Student: The target is the HicB-like antitoxin of toxin-antitoxin system domain-containing protein, from bacteria: MKTFILKVVLAEEEDGRWSASIPALSGCSSWGYSKQEALDNIKDAAEIYIEDMIDSGEGIPAPSDKLEVMEEPAVAVSL

The starting nanobody, numbered sequentially, is: QVQLVESGGGLVQAGGSLRLSCAASGFTFRIHNMYWYRQAPGKEREWVAAIKPRGGRTEYADSVKGRFTISRDNAKNTVYLQMNSLKPEDTAVYYCYVYVFGDYWGQGTQVTVSA

Folding the sequences together gives this model.
């Protein structure tokens, strides 16, 4: 099992929805009616994105195997 | 660029069935939630169904639950809406929708259910 810690950009939109994206993963975006829903959806997207990168042999974010303190929104993806 | 193209609409009698398709391109289809909305004449666009990227998790508006089934084929970049037991109140333009750093809508496909 490898765990990837991915920085998330979260924003509350004018219509009250929450948008989420992962800058390290080009094209990886999602949204939700709440902050938590947006985080859940972007985590699902990132999981598949990283699975595809691993399968293709492309450069992937470095996995983490130690405790880290995150000061910004992030998701942990374990595969 | 992001494109969504709906098809499969038409005229059908009440109690009948239709299957809508939405062909998607210009984004990484398999990582995105996909949605169907509809808009009846004189009404606001309303959510109908949603499907998660892997296809196993689906959600439906109460008005269509048990009658409509959303599905997706990630190999074909296509999302489907199987509509059974159609009612006159299902008459609307049906839209495919995705969020990719912004909202993207298809042009819609007309569904008309006659009594």
């Amino acid at each position: 099992m490898k765990t990837f810690i991915l920085k998330v950009v979260l924003a509350e939109e004018e219509d009250g929805r929450w948008s989420a994206s992962i800058p390290a993963l080009s094209g990886c975006s999602s949204w939700g009616y709440s902050k938590q829903e947006a985080l859940d959806n972007i985590k699902d997207a990132a999981e598949i994105y990283i699975e595809d990168m691993i399968d293709s042999g492309e450069g992937i974010p470095a996995p983490s195997d130690k405790l880290e303190v995150m000061e910004e929104p992030a998701v942990a993806v374990s595969l | 660029q992001v494109q969504l193209v709906e098809s499969g609409g038409g005229l059908v009698q009440a109690g009948g069935s239709l299957r809508l398709s939405c062909a998607a391109s210009g984004f990484t289809f398999r990582i995105h939630n996909m949605y169907w909305y509809r808009q009846a004449p004189g009404k606001e666009r309303e959510w109908v169904a949603a499907i998660k990227p892997r296809g196993g998790r689906t959600e439906y508006a109460d008005s269509v639950k048990g009658r409509f089934t959303i599905s997706r084929d990630n190999a074909k970049n296509t999302v489907y809406l199987q509509m059974n037991s159609l009612k006159p109140e299902d008459t609307a333009v049906y839209y495919c929708y995705v969020y990719v750093f912004g909202d993207y809508w298809g042009q819609g496909t007309q569904v008309t259910v006659s009594a």

Tutor: All structures and binding effects here are computed, with none tested experimentally.

Student: The first trial changes binder Arg54 to Ser, Tyr97 to Val and Phe101 to Pro. On the target, Arg54 pairs with Glu47 and Glu51, Tyr97 touches Arg17 and Trp31, and Phe101 lies against Ser21 and Gly27 through Ser29. Is that a predicted upgrade or downgrade?

Tutor: A large downgrade, with no reliable binding pose. Proline cannot donate a backbone hydrogen bond, which may matter beside target Ser29, but the substitutions cannot be judged separately.

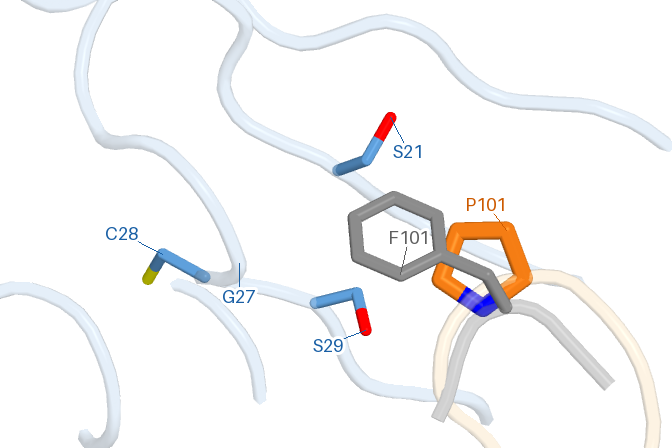
Phe101 to Pro near target Ser21, Gly27, Cys28 and Ser29, with old side chains gray, new ones orange and target residues blue. These views use one predicted model apiece and draw its polar contacts as dashes; some don't hold up in repeat predictions, and the text doesn't count them.

Student: Next come Ile31 to Thr, Arg54 to Phe and Phe101 to Thr. Ile31 nestles among target Cys28, Ala45, Ile48 and Tyr49. How does this stack up against the starting design?

Tutor: Far behind in predicted binding, without a credible placement. Losing hydrophobic bulk and a positive charge together probably costs too much.

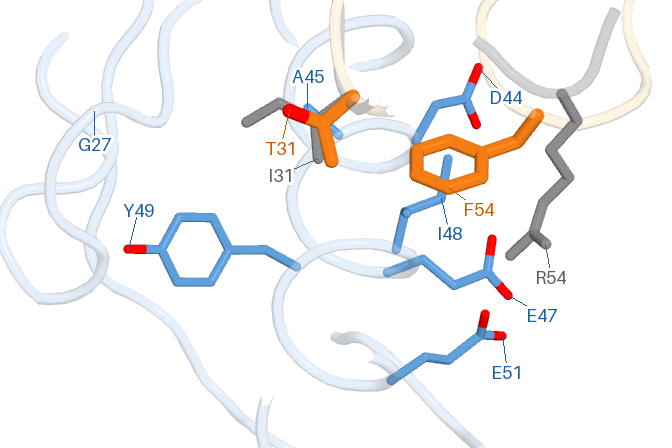
Ile31 to Thr and Arg54 to Phe, overlaid on the earlier pose near target Glu47, Ile48, Tyr49 and Glu51.

Student: Binder Tyr35 packs against target Trp31 and hydrogen-bonds to it. Should Tyr35 to Val go into affinity maturation?

Tutor: No, it is predicted to undermine binding, and the pose becomes uncertain. Valine presumably misses both the ring and the hydroxyl.

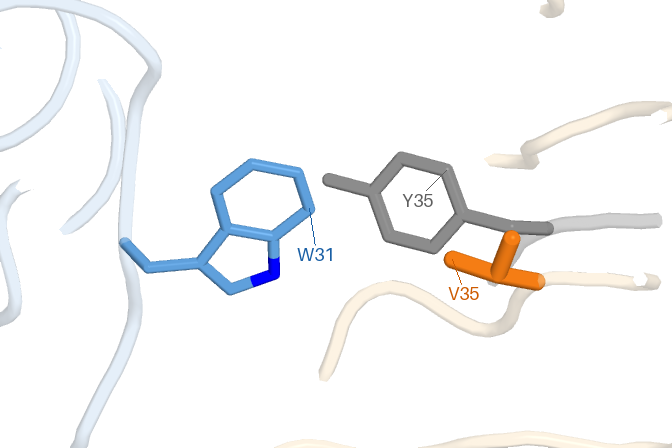
Tyr35 to Val beside target Trp31.

Student: Val100, in CDR3, only grazes target Ser29. Will the target be bound less tightly after Val100 to His?

Tutor: No, more tightly, the predictions say, so this becomes the current lead. His100 rests on target Gly27, whose lack of a side chain may leave room for a ring. That apparently outweighs losing binder His32's hydrogen bond to the Ser29 backbone and Arg54's salt bridge with Glu47.

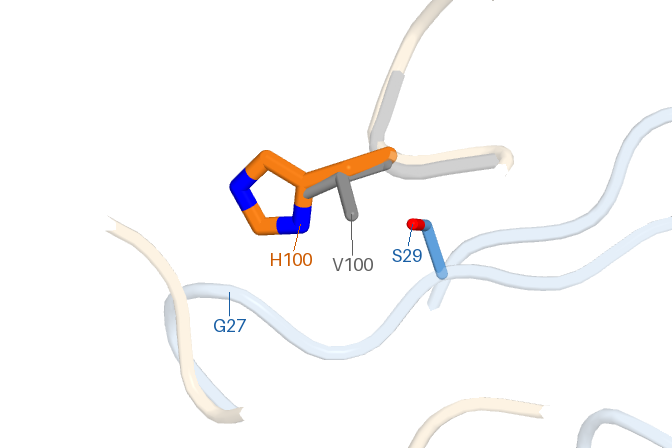
Val100 to His near target Gly27 and Ser29.

Student: Arg54 still touches target Ile48 and pairs with Glu51. Is the predicted effect of Arg54 to Ser alone positive, negative or null?

Tutor: Negative. Serine makes no lasting contact, suggesting that this acidic helix favors a long, positive side chain.

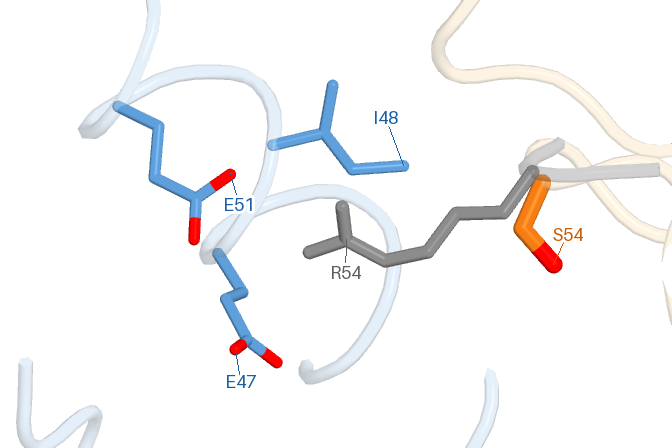
Arg54 to Ser near target Glu47, Ile48 and Glu51.

Student: Take Asn33 to Pro, Pro53 to Leu and Arg54 to Trp. Asn33 brushes target Asn41, and Pro53 sits on Ile48. Upgrade or downgrade?

Tutor: A predicted downgrade. Leu53 spreads across target Asp44, Ala45 and Ile48, but Pro33 makes no stable contact and Trp54 keeps only Ile48. Binder Lys52 also lets go of Asn41 and Asp44, so polar losses probably outweigh the added packing.

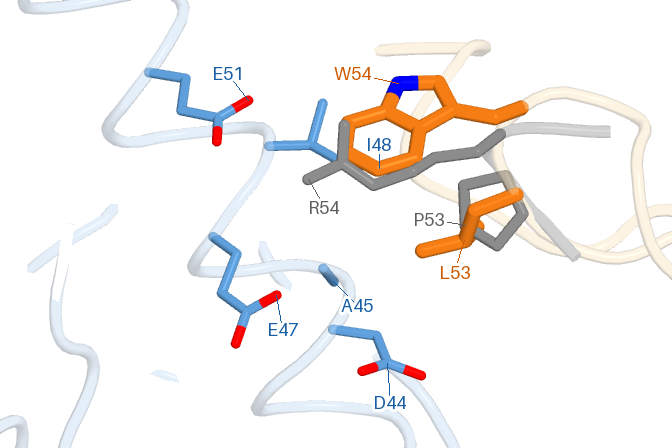
Arg54 to Trp and Pro53 to Leu near target Asp44, Ala45, Ile48 and Glu51.

Student: How does Asn33 to Tyr with Pro53 to Lys and Tyr97 to Asp compare with the current lead? Tyr97 hydrogen-bonds to target Arg17 and leans on Trp31.

Tutor: It is predicted far behind, with no convincing pose. New charges beside target Ile48 and Trp31 may suit those nonpolar surfaces poorly.

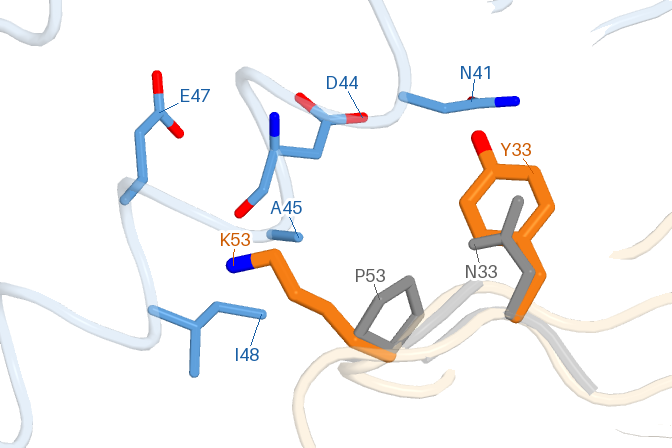
Pro53 to Lys and Asn33 to Tyr, overlaid on the earlier pose near target Asn41, Asp44 and Ile48.

Student: Should Arg30 to Pro, Ile31 to Leu and Phe101 to Leu go forward? Arg30 forms a salt bridge with target Asp52.

Tutor: No, predicted binding falls sharply and no dependable complex emerges. Proline removes that charge and constrains CDR1, though both leucines may share the blame.

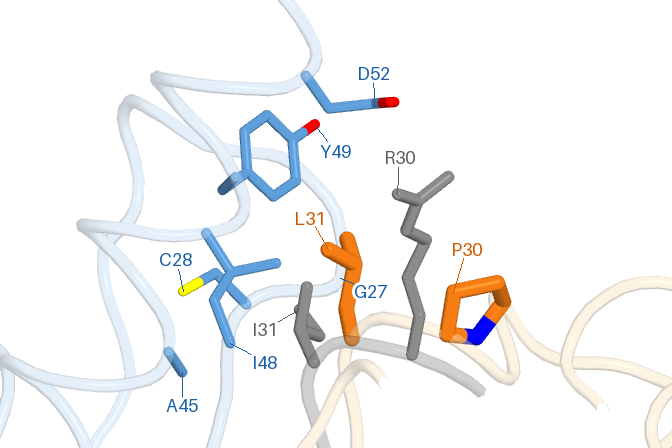
Ile31 to Leu and Arg30 to Pro near target Cys28, Ile48, Tyr49 and Asp52.

Student: Binder Asp103 pairs with target Arg17. Is binding looser after Asp103 to Glu?

Tutor: Yes, in the model. The salt bridge survives and binder Arg54 regains Glu47, but the longer side chain approaches target Asp15, probably causing repulsion.

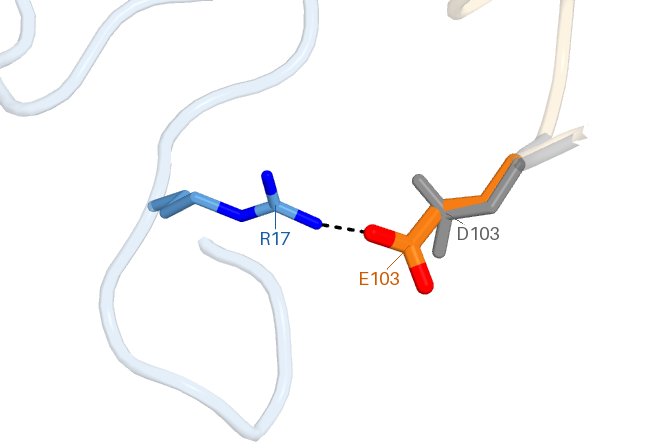
Asp103 to Glu beside target Arg17.

Student: What is the effect of Asn33 to His, Tyr99 to Phe and His100 to Val? Tyr99 covers target Ser19, Ser30 and Trp31.

Tutor: Strongly negative by prediction, leaving no trustworthy pose. Reverting His100 probably contributes, but the other substitutions' shares are unknown.

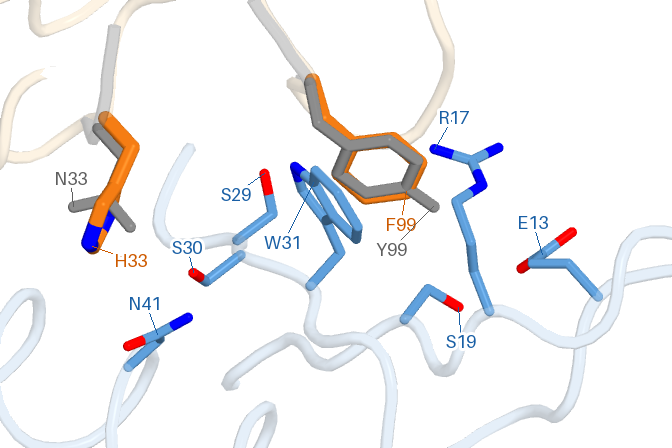
Tyr99 to Phe and Asn33 to His near target Ser19, Ser30, Trp31 and Asn41.

Student: Suppose Tyr99 to Phe comes with Asn33 to Ala and Phe101 to Val, at the contacts with target Trp31, Asn41 and Ser29. Upgrade or downgrade?

Tutor: A large predicted downgrade, with the placement unresolved. Each side chain shrinks, plausibly leaving too little to grip the target.

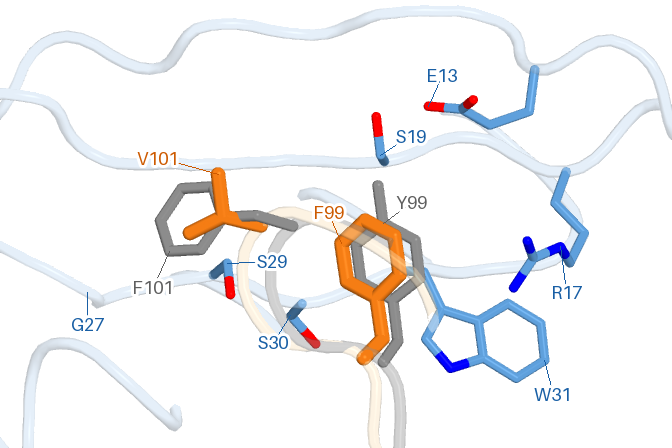
Tyr99 to Phe and Phe101 to Val near target Ser19, Gly27, Ser29 and Trp31.

Student: Where does Ile31 to Pro with Tyr97 to Arg and Phe101 to Gly stand against the current lead? All three currently pack against the target.

Tutor: Far behind in the predictions, again without a clear pose. Proline and glycine likely sacrifice packing, while Arg97 could repel target Arg17.

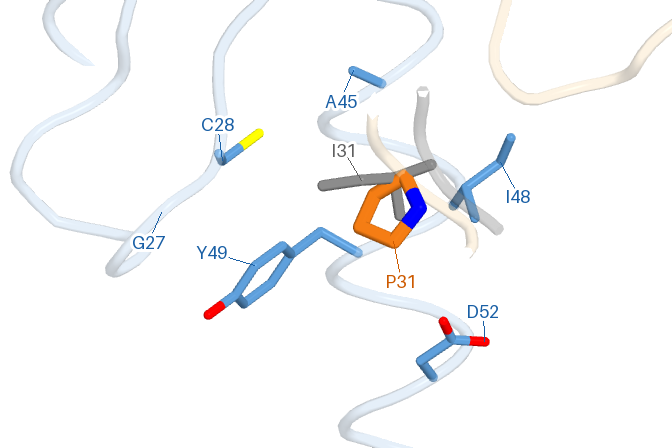
Ile31 to Pro near target Cys28, Ala45, Ile48 and Tyr49.

Student: Should Ile31 to Trp alone, in the pocket lined by target Cys28, Ala45, Ile48 and Tyr49, go forward?

Tutor: No, it is expected to weaken binding. The ring reaches target Gly27 and hydrogen-bonds to Asp52 but gives up Cys28 and Ala45, so it seems too bulky to settle in.

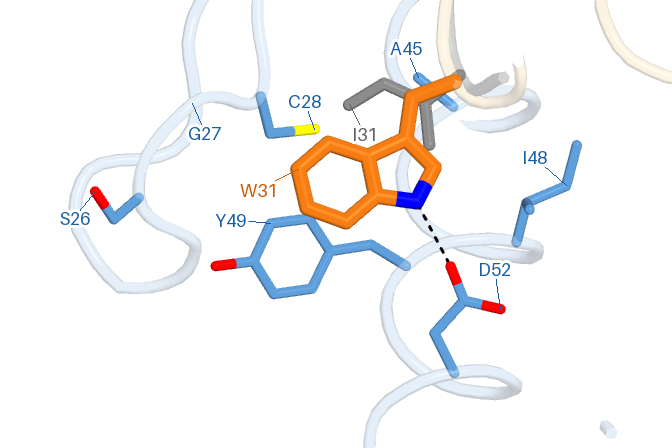
Ile31 to Trp near target Gly27, Cys28, Ala45, Ile48, Tyr49 and Asp52.

Student: Now Arg30 to Lys, Tyr99 to Trp and Phe101 to Tyr, facing target Asp52, Trp31 and Ser29 respectively. Is the target held less tightly?

Tutor: No, more tightly by prediction, making this the current lead. Lys30 keeps the salt bridge and touches target Ile48. Trp99 extends to Glu13, Arg17 and Ser29 and hydrogen-bonds to the Ser30 backbone, while Tyr101 adds hydrogen bonds to the Gly27 and Cys28 backbone. Polar aromatics seem to suit these small residues and their exposed backbone, though no substitution earns the credit alone.

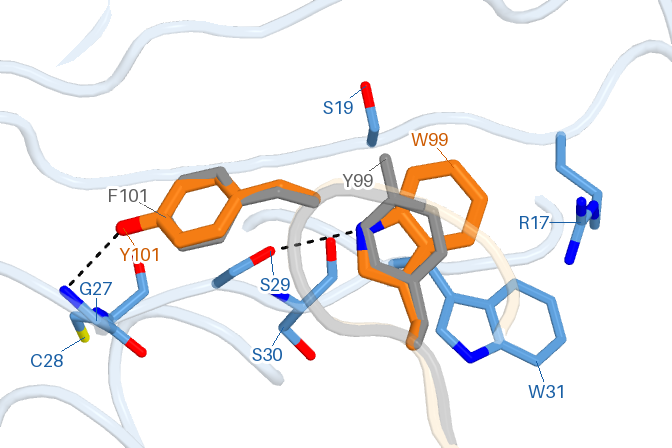
Tyr99 to Trp and Phe101 to Tyr near target Arg17, Gly27, Cys28, Ser30 and Trp31.

Student: His32 only skims target Gly27 and Ser29, Pro53 touches Ile48, and Tyr97 meets Arg17 and Trp31. What is the effect of His32 to Ser, Pro53 to Val and Tyr97 to Met?

Tutor: Predicted positive, so all three join the current lead. Ser32 makes no persistent contact, Val53 adds target Asp44, and Met97 keeps Trp31 while dropping Arg17. Binder Arg54 shifts from Ile48 to Asp44 and recovers Glu47, while Tyr101 loses its Cys28 bond. A better fit of CDR2 against the helix may explain the gain.

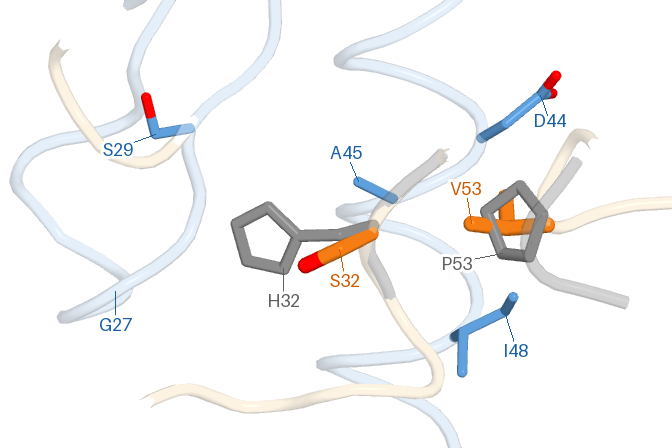
Pro53 to Val and His32 to Ser near target Gly27, Ser29, Asp44 and Ile48.

Student: Ile31 still occupies the same pocket. On this background, is Ile31 to Trp an upgrade or a downgrade?

Tutor: A large predicted downgrade. It again trades target Cys28 and Ala45 for Gly27 and Asp52. The contacts do not explain the steeper penalty.

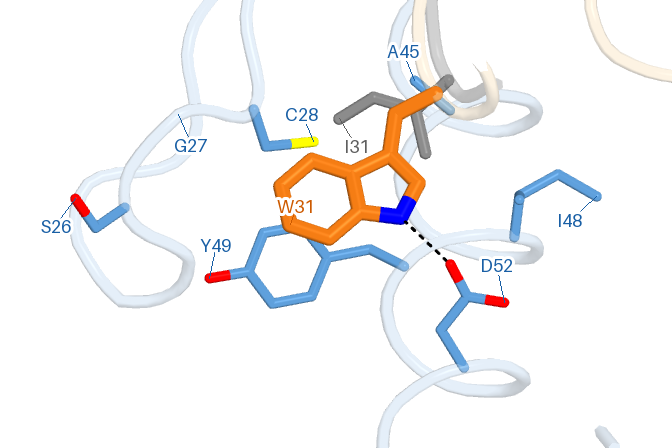
Ile31 to Trp near target Cys28, Ala45, Tyr49 and Asp52.

Student: How do Ile31 to Leu, Arg54 to His and Met97 to Phe together compare with the current lead? They alter that pocket contact, the glutamate pairing and the packing on target Trp31.

Tutor: Behind it, as modelled. Phe97 keeps Trp31, and binder Tyr37 gains a hydrogen bond to target Tyr33. But Leu31 loses Cys28 and Ala45, and His54 replaces its salt bridges with a hydrogen bond to Glu47. Either loss could be responsible.

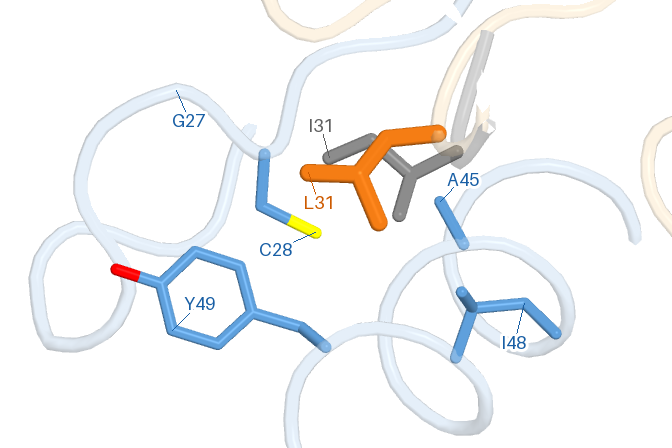
Ile31 to Leu near target Cys28, Ala45, Ile48 and Tyr49.

Student: Should Lys30 to Arg, Tyr101 to Leu and Asp103 to Thr go forward? Their partners include target Asp52, Gly27 and Arg17, respectively.

Tutor: No, they are predicted to undermine binding. Arg30 retains its salt bridge, but Leu101 holds only target Ser29, and Thr103 merely hydrogen-bonds to Arg17. The lost ring and charge are the likelier causes.

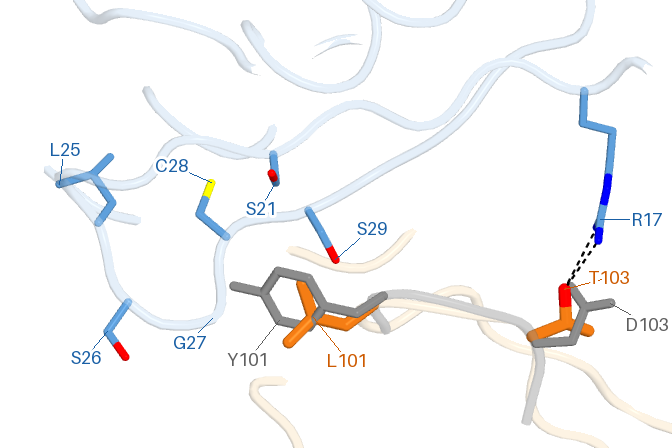
Tyr101 to Leu and Asp103 to Thr near target Arg17, Ser21, Gly27 and Ser29.

Student: Tyr35 still packs and hydrogen-bonds with target Trp31. Does Tyr35 to Lys loosen binding?

Tutor: Yes, greatly, according to the prediction, and no firm pose remains. As with valine, tyrosine's ring and hydroxyl are probably missed.

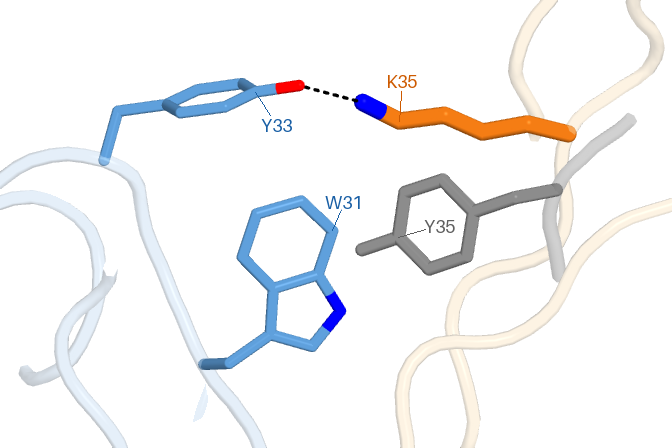
Tyr35 to Lys near target Trp31 and Tyr33.

Student: Which design is best overall?

Tutor: The one carrying Arg30 to Lys, His32 to Ser, Pro53 to Val, Tyr97 to Met, Tyr99 to Trp, Val100 to His and Phe101 to Tyr. Its interface is confidently modelled, and its predicted binding far exceeds the starting design's: QVQLVESGGGLVQAGGSLRLSCAASGFTFKISNMYWYRQAPGKEREWVAAIKVRGGRTEYADSVKGRFTISRDNAKNTVYLQMNSLKPEDTAVYYCMVWHYGDYWGQGTQVTVSA

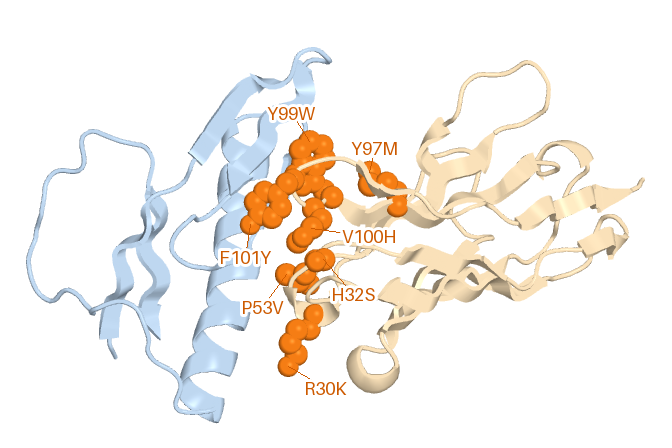
The final complex, with the target pale blue, the binder pale orange and substituted side chains as orange spheres.

Student: What does this target want from a binder?

Tutor: Along the target's helix, the predictions favor Ile31 in the hydrophobic pocket, a compact Val53 on Ile48, and positive charges at binder positions 30 and 54 facing Asp52, Glu47 and Glu51. Binder Asn33 and Lys52 supply hydrogen bonds to Asn41.

Across the strands and adjoining loop, they favor rings with polar groups, namely binder Tyr35, Trp99, His100 and Tyr101. Met97 provides nonpolar packing on target Trp31, and the short Asp103 pairs with Arg17. The support for positions 30, 53, 97, 99 and 101 comes only from combined substitutions.

They argue against a bulky ring at binder position 31, replacing Tyr35, stripping the charge from 54 or the ring from 101, and lengthening the acid at 103 toward target Asp15.